# Substitutions in a minibinder against a Gordonia amarae crystallin-domain protein

Target, a Streptomyces killer toxin-like beta/gamma crystallin domain-containing protein: MSNRITRLKRAAVLGTAGLLAAGTVALGGGATAQAYPYDGFPGGRYCVSQNVIKAETNASQVLICRVPGSSQYVYKGKGKRNGLWVTIWNVNRYGNTFWAYNNGYSYRISPANLTIRNPQGAVISREYWWYYRQSGW

Starting binder, 64 residues: QPEMSPDDRLMYKLAELLQKIKKAKSKEEEEKIIDEYAKKSSTEDPNRTKETLEGVVENFKRKQ

Computed backbone of the complex, before any changes:
């Protein structure tokens, strides 16, 4: 639901930045002395910073990436049905669980599953990981 | 080696922004910094980008 056309408009705006990507990939550029691996999904997206969560269900691919030098995170998710990636910036951690919030929808990423709630708070999806890895905070 | 997306570039600009926010001494200074980065990071919708950055900065300040 949060991956609707409105999110595509926002992604398109960011996509017109015209930045050069060559040679200056910030592996280790803001990180705590380590180059980060390209942890993500082949043919899809990845964390260019510390990967904190990499997880997958039959319906979704999920990454949580740490904003370097901070306790901020970025959620990257793909719905396999439509093949579209979304980036969510409003992400908070509580213990081993992350909450990403976008357009009134919430995405709870726990060790067991991805739970999606609509703006009214009702669970509209619960997807159990067949792959889940946590590699830091 | 994989190429950075526009969202990845924004994340690194956000990392720079947060270091400057640590040093800001007033709300006015914070708003100037946020506005500067919103303009750098958006070509079509700087107000939506600014709202996103404001939300992230608010969360960051709570966690300091």
């Amino acid at each position: 639901m949060s991956n609707r056309i409105t999110r595509l408009k926002r992604a398109a705006v960011l996509g017109t930045a015209g930045l050069l990507a060559a040679g200056t990939v910030a592996l280790g550029g803001g990180a705590t002395a380590q180059a980060y691996p390209y942890d993500g999904f082949p043919g899809g997206r990845y964390c260019v910073s510390q990967n904190v969560i990499k997880a997958e269900t039959n319906a979704s691919q999920v990454l949580i990436c740490r904003v370097p030098g901070s306790s901020q995170y970025v959620y990257k998710g793909k719905g396999k049905r439509n093949g579209l990636w979304v980036t969510i910036w409003n992400v908070n951690r509580y213990g081993n669980t992350f909450w990403a919030y976008n357009n009134g929808y919430s995405y709870r990423i726990s060790p067991a599953n991805l739970t999606i709630r609509n703006p009214q708070g009702a669970v509209i999806s619960r997807e159990y990981w067949w792959y889940y890895r946590q590699s830091g905070w | 080696q994989p190429e950075m997306s526009p969202d990845d570039r924004l994340m690194y600009k956000l990392a720079e922004l947060l270091q400057k926010i640590k040093k800001a001494k007033s709300k006015e200074e914070e708003e100037k910094i946020i506005d500067e980065y919103a303009k750098k990071s958006s070509t079509e919708d700087p107000n939506r980008t600014k709202e996103t950055l404001e939300g992230v900065v608010e969360n960051f300040k709570r966690k300091q």

The target site combined strand residues, including Arg45, Lys76 and Thr87, with loop residues such as Val48, Pro68, Ser71 and Trp89. The binder met it mainly through its first and third helices. All structures and binding effects here were computed estimates that would need experimental confirmation. The starting design served as the first lead, and each mutant was made from, and compared with, the current lead.

## 1. Serine in place of binder Asp7

Asp7, in the first helix, formed a salt bridge with target Arg45, hydrogen-bonded to target Thr87 and lay against target Trp89. With serine there, predicted binding appeared greatly diminished. No reliable bound arrangement emerged, probably because a short, neutral side chain could not replace the carboxylate beside Arg45.

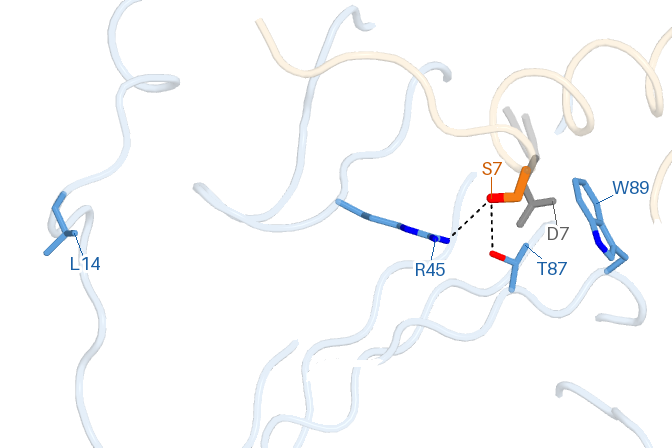
Serine in place of Asp7 near target Arg45, Thr87 and Trp89, with the old side chain gray, the new one orange and target residues blue. These views use one predicted model apiece and draw its polar contacts as dashes; only those that persist from model to model count as bonds in the text.

## 2. Aspartate in place of binder Glu44

This loop glutamate had no lasting contact with the target. With the substitution, the binder was predicted to bind about equally well. Aspartate also stayed clear. The binder shifted, its Asn59 gaining a hydrogen bond to target Gln72 while its N-terminus left target Tyr38.

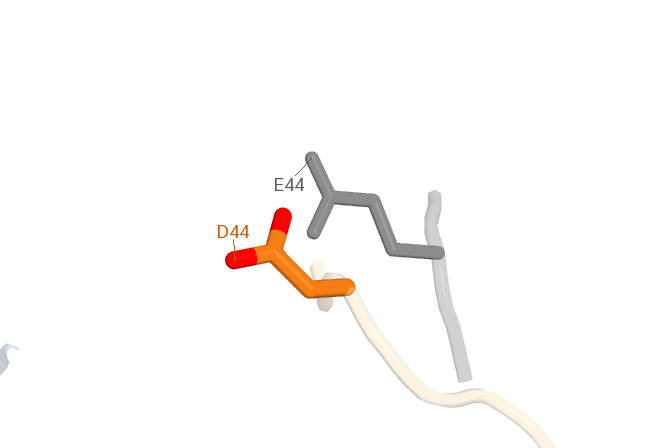
Aspartate in place of Glu44, with the old binder overlaid on the new pose and no target residue close enough to draw.

## 3. Proline in place of binder Asp7, asparagine in place of Lys63

Asp7 paired with target Arg45, while Lys63, in the third helix, hydrogen-bonded to target Asn92 and the Ser71 backbone. Modelled binding was far poorer, with no dependable docking. Losing the carboxylate again was a plausible cause, and proline can distort a helix, but neither substitution was tested alone.

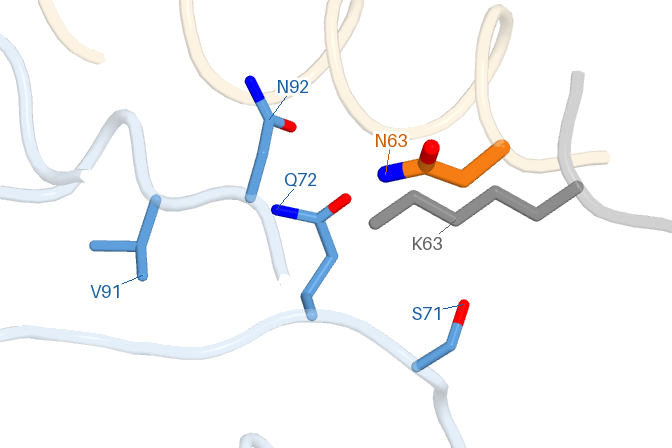
Asparagine in place of Lys63, near target Ser71, Gln72, Val91 and Asn92.

## 4. Lysine in place of binder Glu44

This mutant reversed the charge of a loop residue that sat outside the interface. The modelled interface was plausibly as stable as before. Lysine found no steady partner either, suggesting that charge mattered little here.

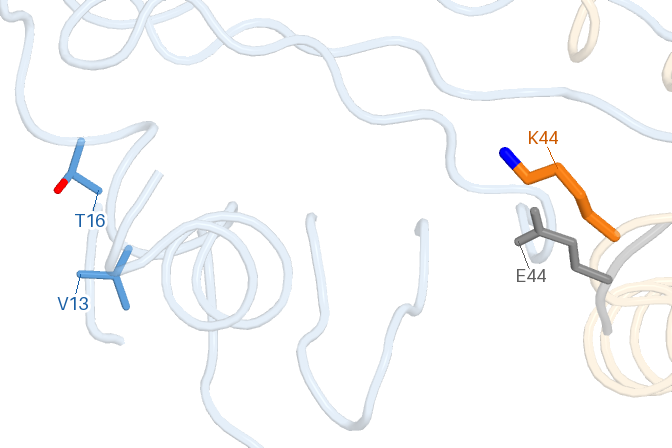
Lysine in place of Glu44, with target Val13 and Thr16.

## 5. Threonine in place of binder Ser5

Ser5, in the loop before the first helix, made no consistent target contact. In the presence of threonine, predicted binding appeared enhanced. The binder repositioned and Thr5 rested against target Arg45, perhaps because its extra methyl group could reach the arginine side chain. This mutant became the current lead.

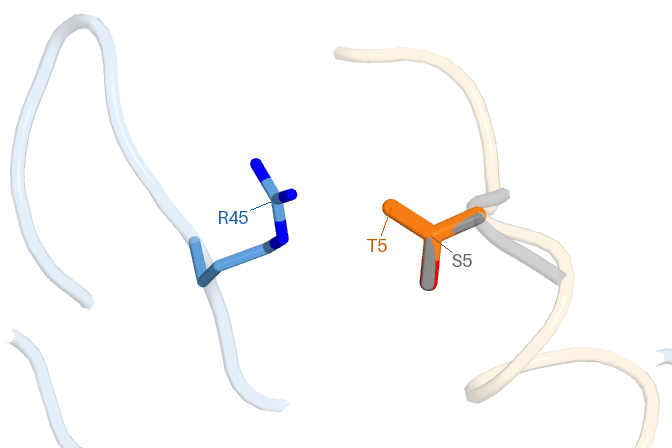
Threonine in place of Ser5 beside target Arg45, with the old binder overlaid on the new pose.

## 6. Leucine in place of binder Met11

Met11, in the first helix, nestled among target Ser49, Val67, Pro68, Val74 and Trp89. With leucine, the binder was expected to bind about as well. The pose moved, and leucine retained Pro68, Val74 and Trp89, apparently enough nonpolar contact in this background. The current lead kept methionine.

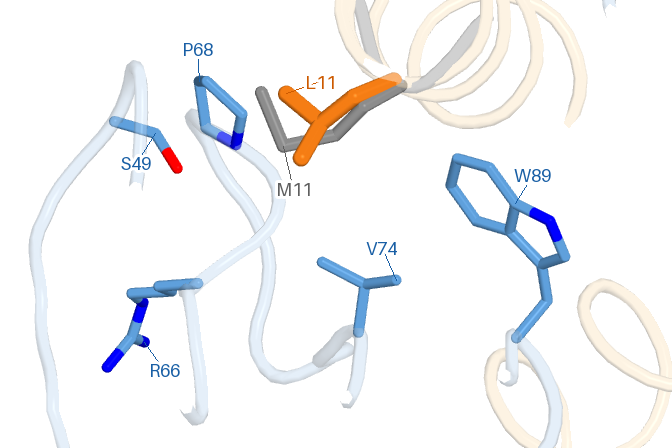
Leucine in place of Met11 among target Pro68, Val74 and Trp89, with the old binder overlaid on the new pose.

## 7. Leucine in place of binder Met4

Met4, in the N-terminal loop, leaned on target Val48. After the substitution, computed binding was comparable. Leucine held the same contact despite a shift in pose, so either hydrophobic side chain seemed adequate.

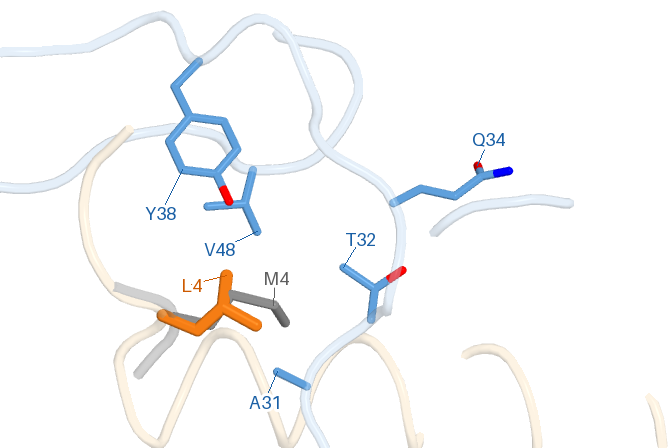
Leucine in place of Met4, near target Tyr38 and Val48.

## 8. Aspartate in place of binder Ser41

Loop residue Ser41 did not steadily engage the target. The interface was predicted to be about as stable with aspartate. The binder moved, but the added charge found no partner.

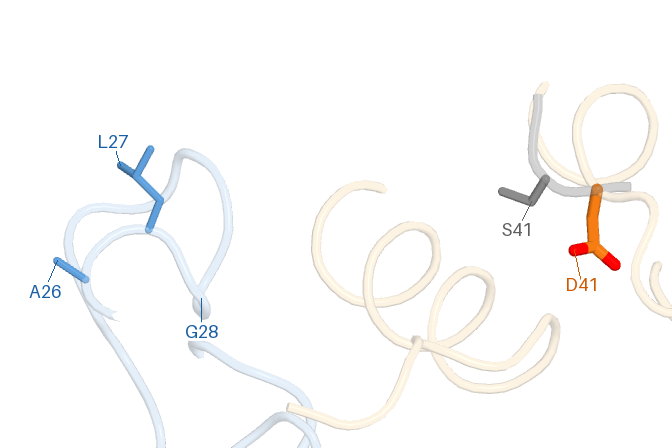
Aspartate in place of Ser41, with target Ala26, Leu27 and Gly28.

## 9. Lysine in place of binder Arg9

Arg9, in the first helix, lay against target Leu27, outside the main site. With lysine, modelled binding appeared unaffected. Lysine only grazed Leu27, and in the shifted pose binder Thr52 left target Trp89, suggesting that neither contact was essential.

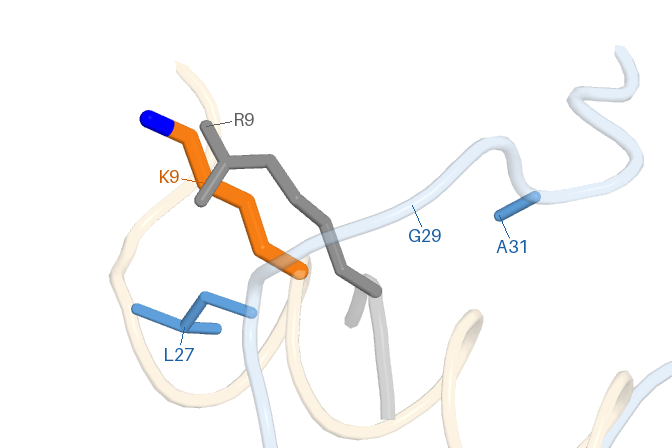
Lysine in place of Arg9, near target Leu27, Gly29 and Ala31.

## 10. Alanine in place of binder Gly55, serine in place of Lys63

Both positions lay in the third helix. Gly55 had no regular contact, and Lys63 by now only brushed target Ser71, Gln72, Val91 and Asn92. With both substitutions, the binder was predicted to bind better.

Ser63 hydrogen-bonded to target Ser71, and Ala55 lightly touched target Asn90. As the pose shifted, binder Asn47 gained a hydrogen bond to the target's Thr87 backbone. Alanine may have steadied the helix and serine may have suited the polar loop, but their contributions could not be separated. This mutant became the current lead.

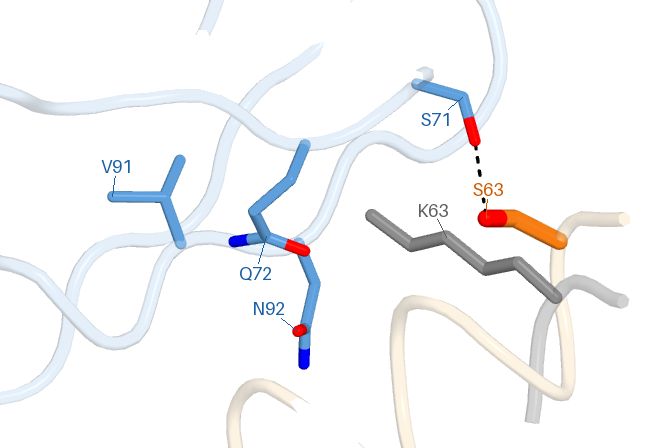
Serine in place of Lys63, near target Ser71, Gln72, Val91 and Asn92.

## 11. Glycine in place of binder Ala15, lysine in place of Gln19

In the first helix, Ala15 sat against target Pro68, and Gln19 hydrogen-bonded to the target's Gly69 backbone. Predicted binding for the double mutant was comparable. Glycine only skimmed the target, lysine disengaged, and binder Met11, Leu14 and Asn47 lost contacts. A new hydrogen bond from binder Asp45 to target Trp89 may have helped compensate. Neither substitution was kept.

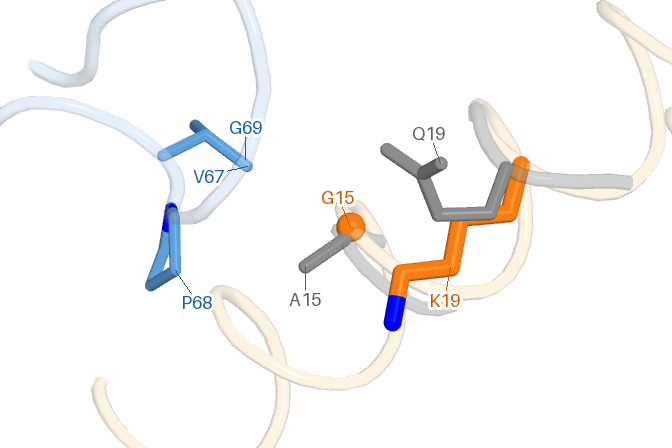
Glycine and lysine in place of Ala15 and Gln19, beside target Val67, Pro68 and Gly69.

## 12. Arginine in place of binder Asp45

Asp45, in a binder loop, made only glancing contact with target Trp89. With arginine, the modelled interface was plausibly less stable. Arginine found no partner, binder Leu14 left target Trp89, and binder Asn47 lost its bond to target Thr87. Aspartate may have helped shape this loop, although mutant 11 had lost those same contacts without penalty.

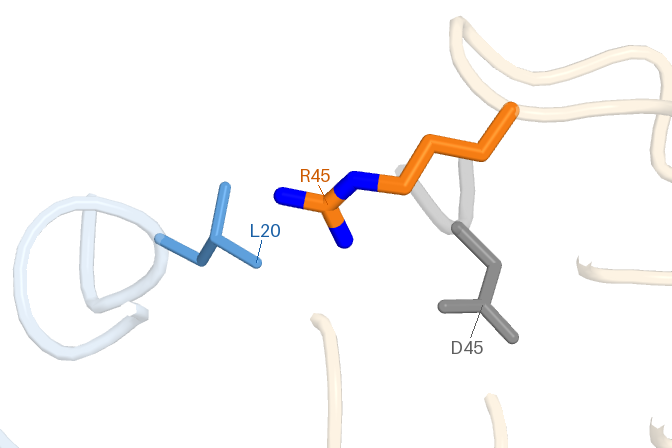
Arginine in place of Asp45 near target Leu20, with the old binder overlaid on the new pose.

## 13. Leucine in place of binder Asp45, asparagine in place of Thr52

Loop residue Asp45 and third-helix Thr52 each just reached target Trp89. In the presence of both substitutions, computed binding appeared sharply diminished. Neither new residue engaged the target. Binder Asn47 and Asn59 lost hydrogen bonds to the target backbone, though binder Phe60 gained one to target Gln72. This again fitted a structural role for Asp45, but asparagine, a poor helix former, could also have contributed.

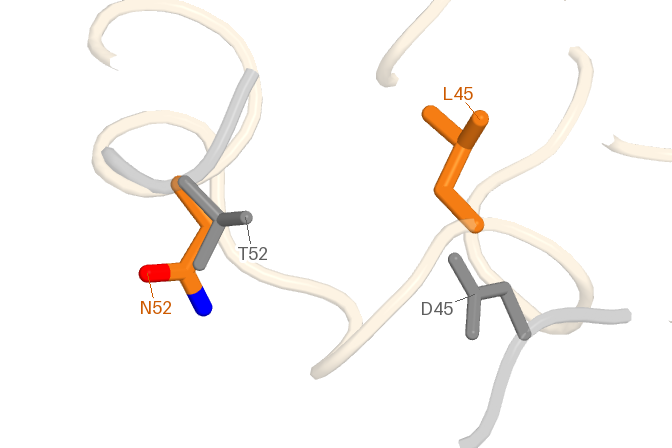
Leucine and asparagine in place of Asp45 and Thr52, with the old binder overlaid on the new pose and no target residue close enough to draw.

## 14. Glutamate in place of binder Leu18

Leu18, in the first helix, rested on target Gln72. With glutamate, the binder was expected to bind worse. Glu18 hydrogen-bonded to target Ser70, and the shifted pose restored binder Asp7's salt bridge to target Arg45, which had lapsed in the current lead. These gains probably did not repay the lost leucine packing and the cost of partly shielding a charge from water.

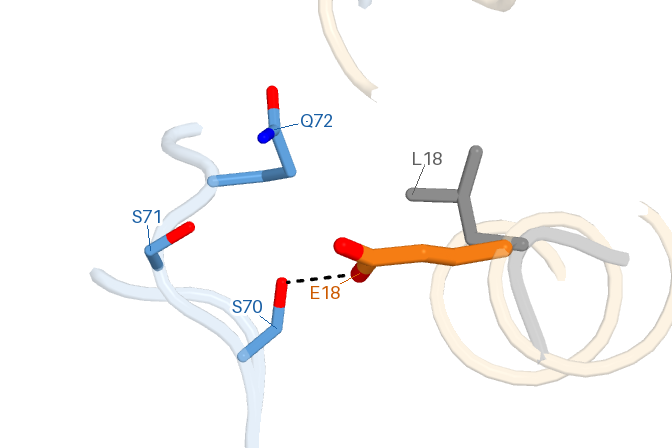
Glutamate in place of Leu18 near target Ser70, Ser71 and Gln72, with the old binder overlaid on the new pose.

## 15. Asparagine in place of binder Phe60

Phe60, in the third helix, lay against target Ser70. With asparagine, modelled binding was comparable. Its amide hydrogen-bonded to the target backbone at Ser71 and Gln72, and binder Asp7 paired with target Arg45 and Lys76, while binder Asp7 and Leu10 left target Trp89. Polar gains seemed to balance lost packing, and phenylalanine was retained.

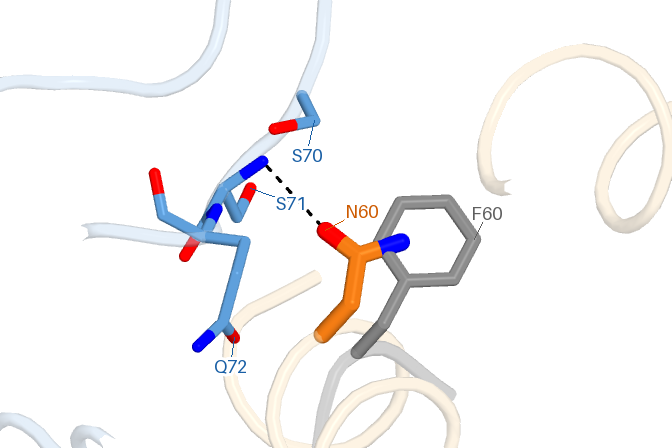
Asparagine in place of Phe60, beside target Ser70, Ser71 and Gln72.

## 16. Asparagine in place of binder Leu10

Leu10, in the first helix, pressed against target Trp89. The interface with asparagine was predicted to be more stable. Asn10 kept that contact. In the adjusted pose, binder Asp7 formed salt bridges with target Arg45 and Lys76, binder Asn47 met target Ile88, and binder Asp7 and Met11 left Trp89. An amide may have suited this spot near the charged residues, but mutant 15 had gained the same contacts without benefit, so they were an incomplete explanation. This mutant became the current lead.

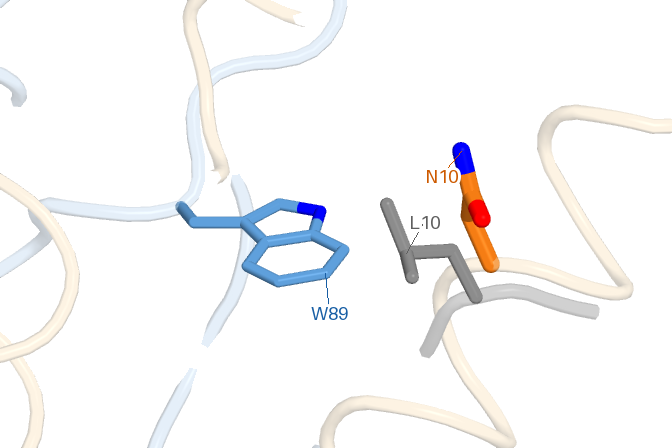
Asparagine in place of Leu10, beside target Trp89.

## 17. Leucine in place of binder Met11

In the current lead, Met11 touched target Pro68 and Val74. With leucine in this background, predicted binding appeared diminished. Leucine additionally reached target Val67 and Trp89, but the binder moved, its Asp7 losing target Lys76 and its Asn47 losing target Ile88 and the Trp89 backbone. Given the neutral result in mutant 6, the branched side chain probably conflicted with this particular pose.

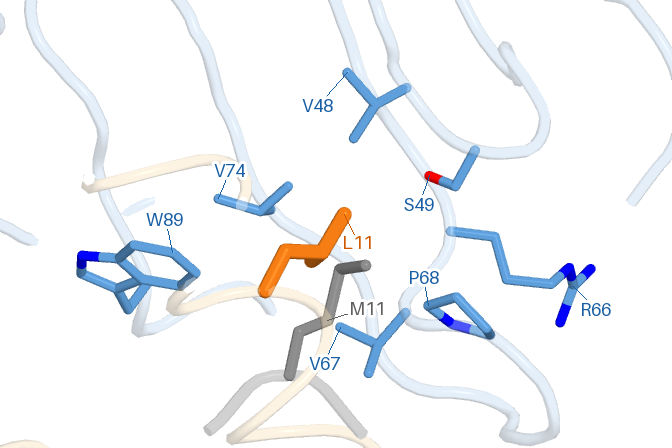
Leucine in place of Met11, among target Val67, Pro68, Val74 and Trp89.

## The final design and what the target favored

The best design was mutant 16: QPEMTPDDRNMYKLAELLQKIKKAKSKEEEEKIIDEYAKKSSTEDPNRTKETLEAVVENFKRSQ

It carried Thr5, Asn10, Ala55 and Ser63, and was predicted to bind far better than the start, with a confidently modelled interface.

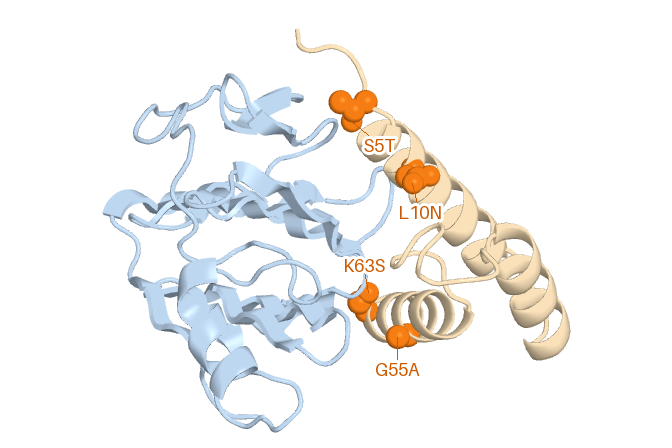
The final complex, with the target pale blue, the binder pale orange and side chains that differ from the start as orange spheres.

The predictions favored a carboxylate at binder position 7 facing target Arg45 and Lys76, with binder Asp8 also pairing with Lys76. They favored nonpolar side chains on target Pro68, Val74 and Gln72, supplied by binder Met11 and Leu18. Target Trp89 was surrounded by binder Asn10, Leu14, Asn47, Arg48, Leu53 and Val56, and asparagine was preferred to leucine at position 10. Threonine was favored at binder position 5, as was the pairing of Ala55 with Ser63, whose hydroxyl met target Ser71.

The predictions argued against replacing binder Asp7 or Asp45, putting glutamate at position 18, or combining Leu11 with Asn10. Binder positions 4, 9, 41, 44 and 60 tolerated the substitutions tried. Added contacts did not reliably improve predicted binding, and a substitution tolerated in one lead could be costly in another.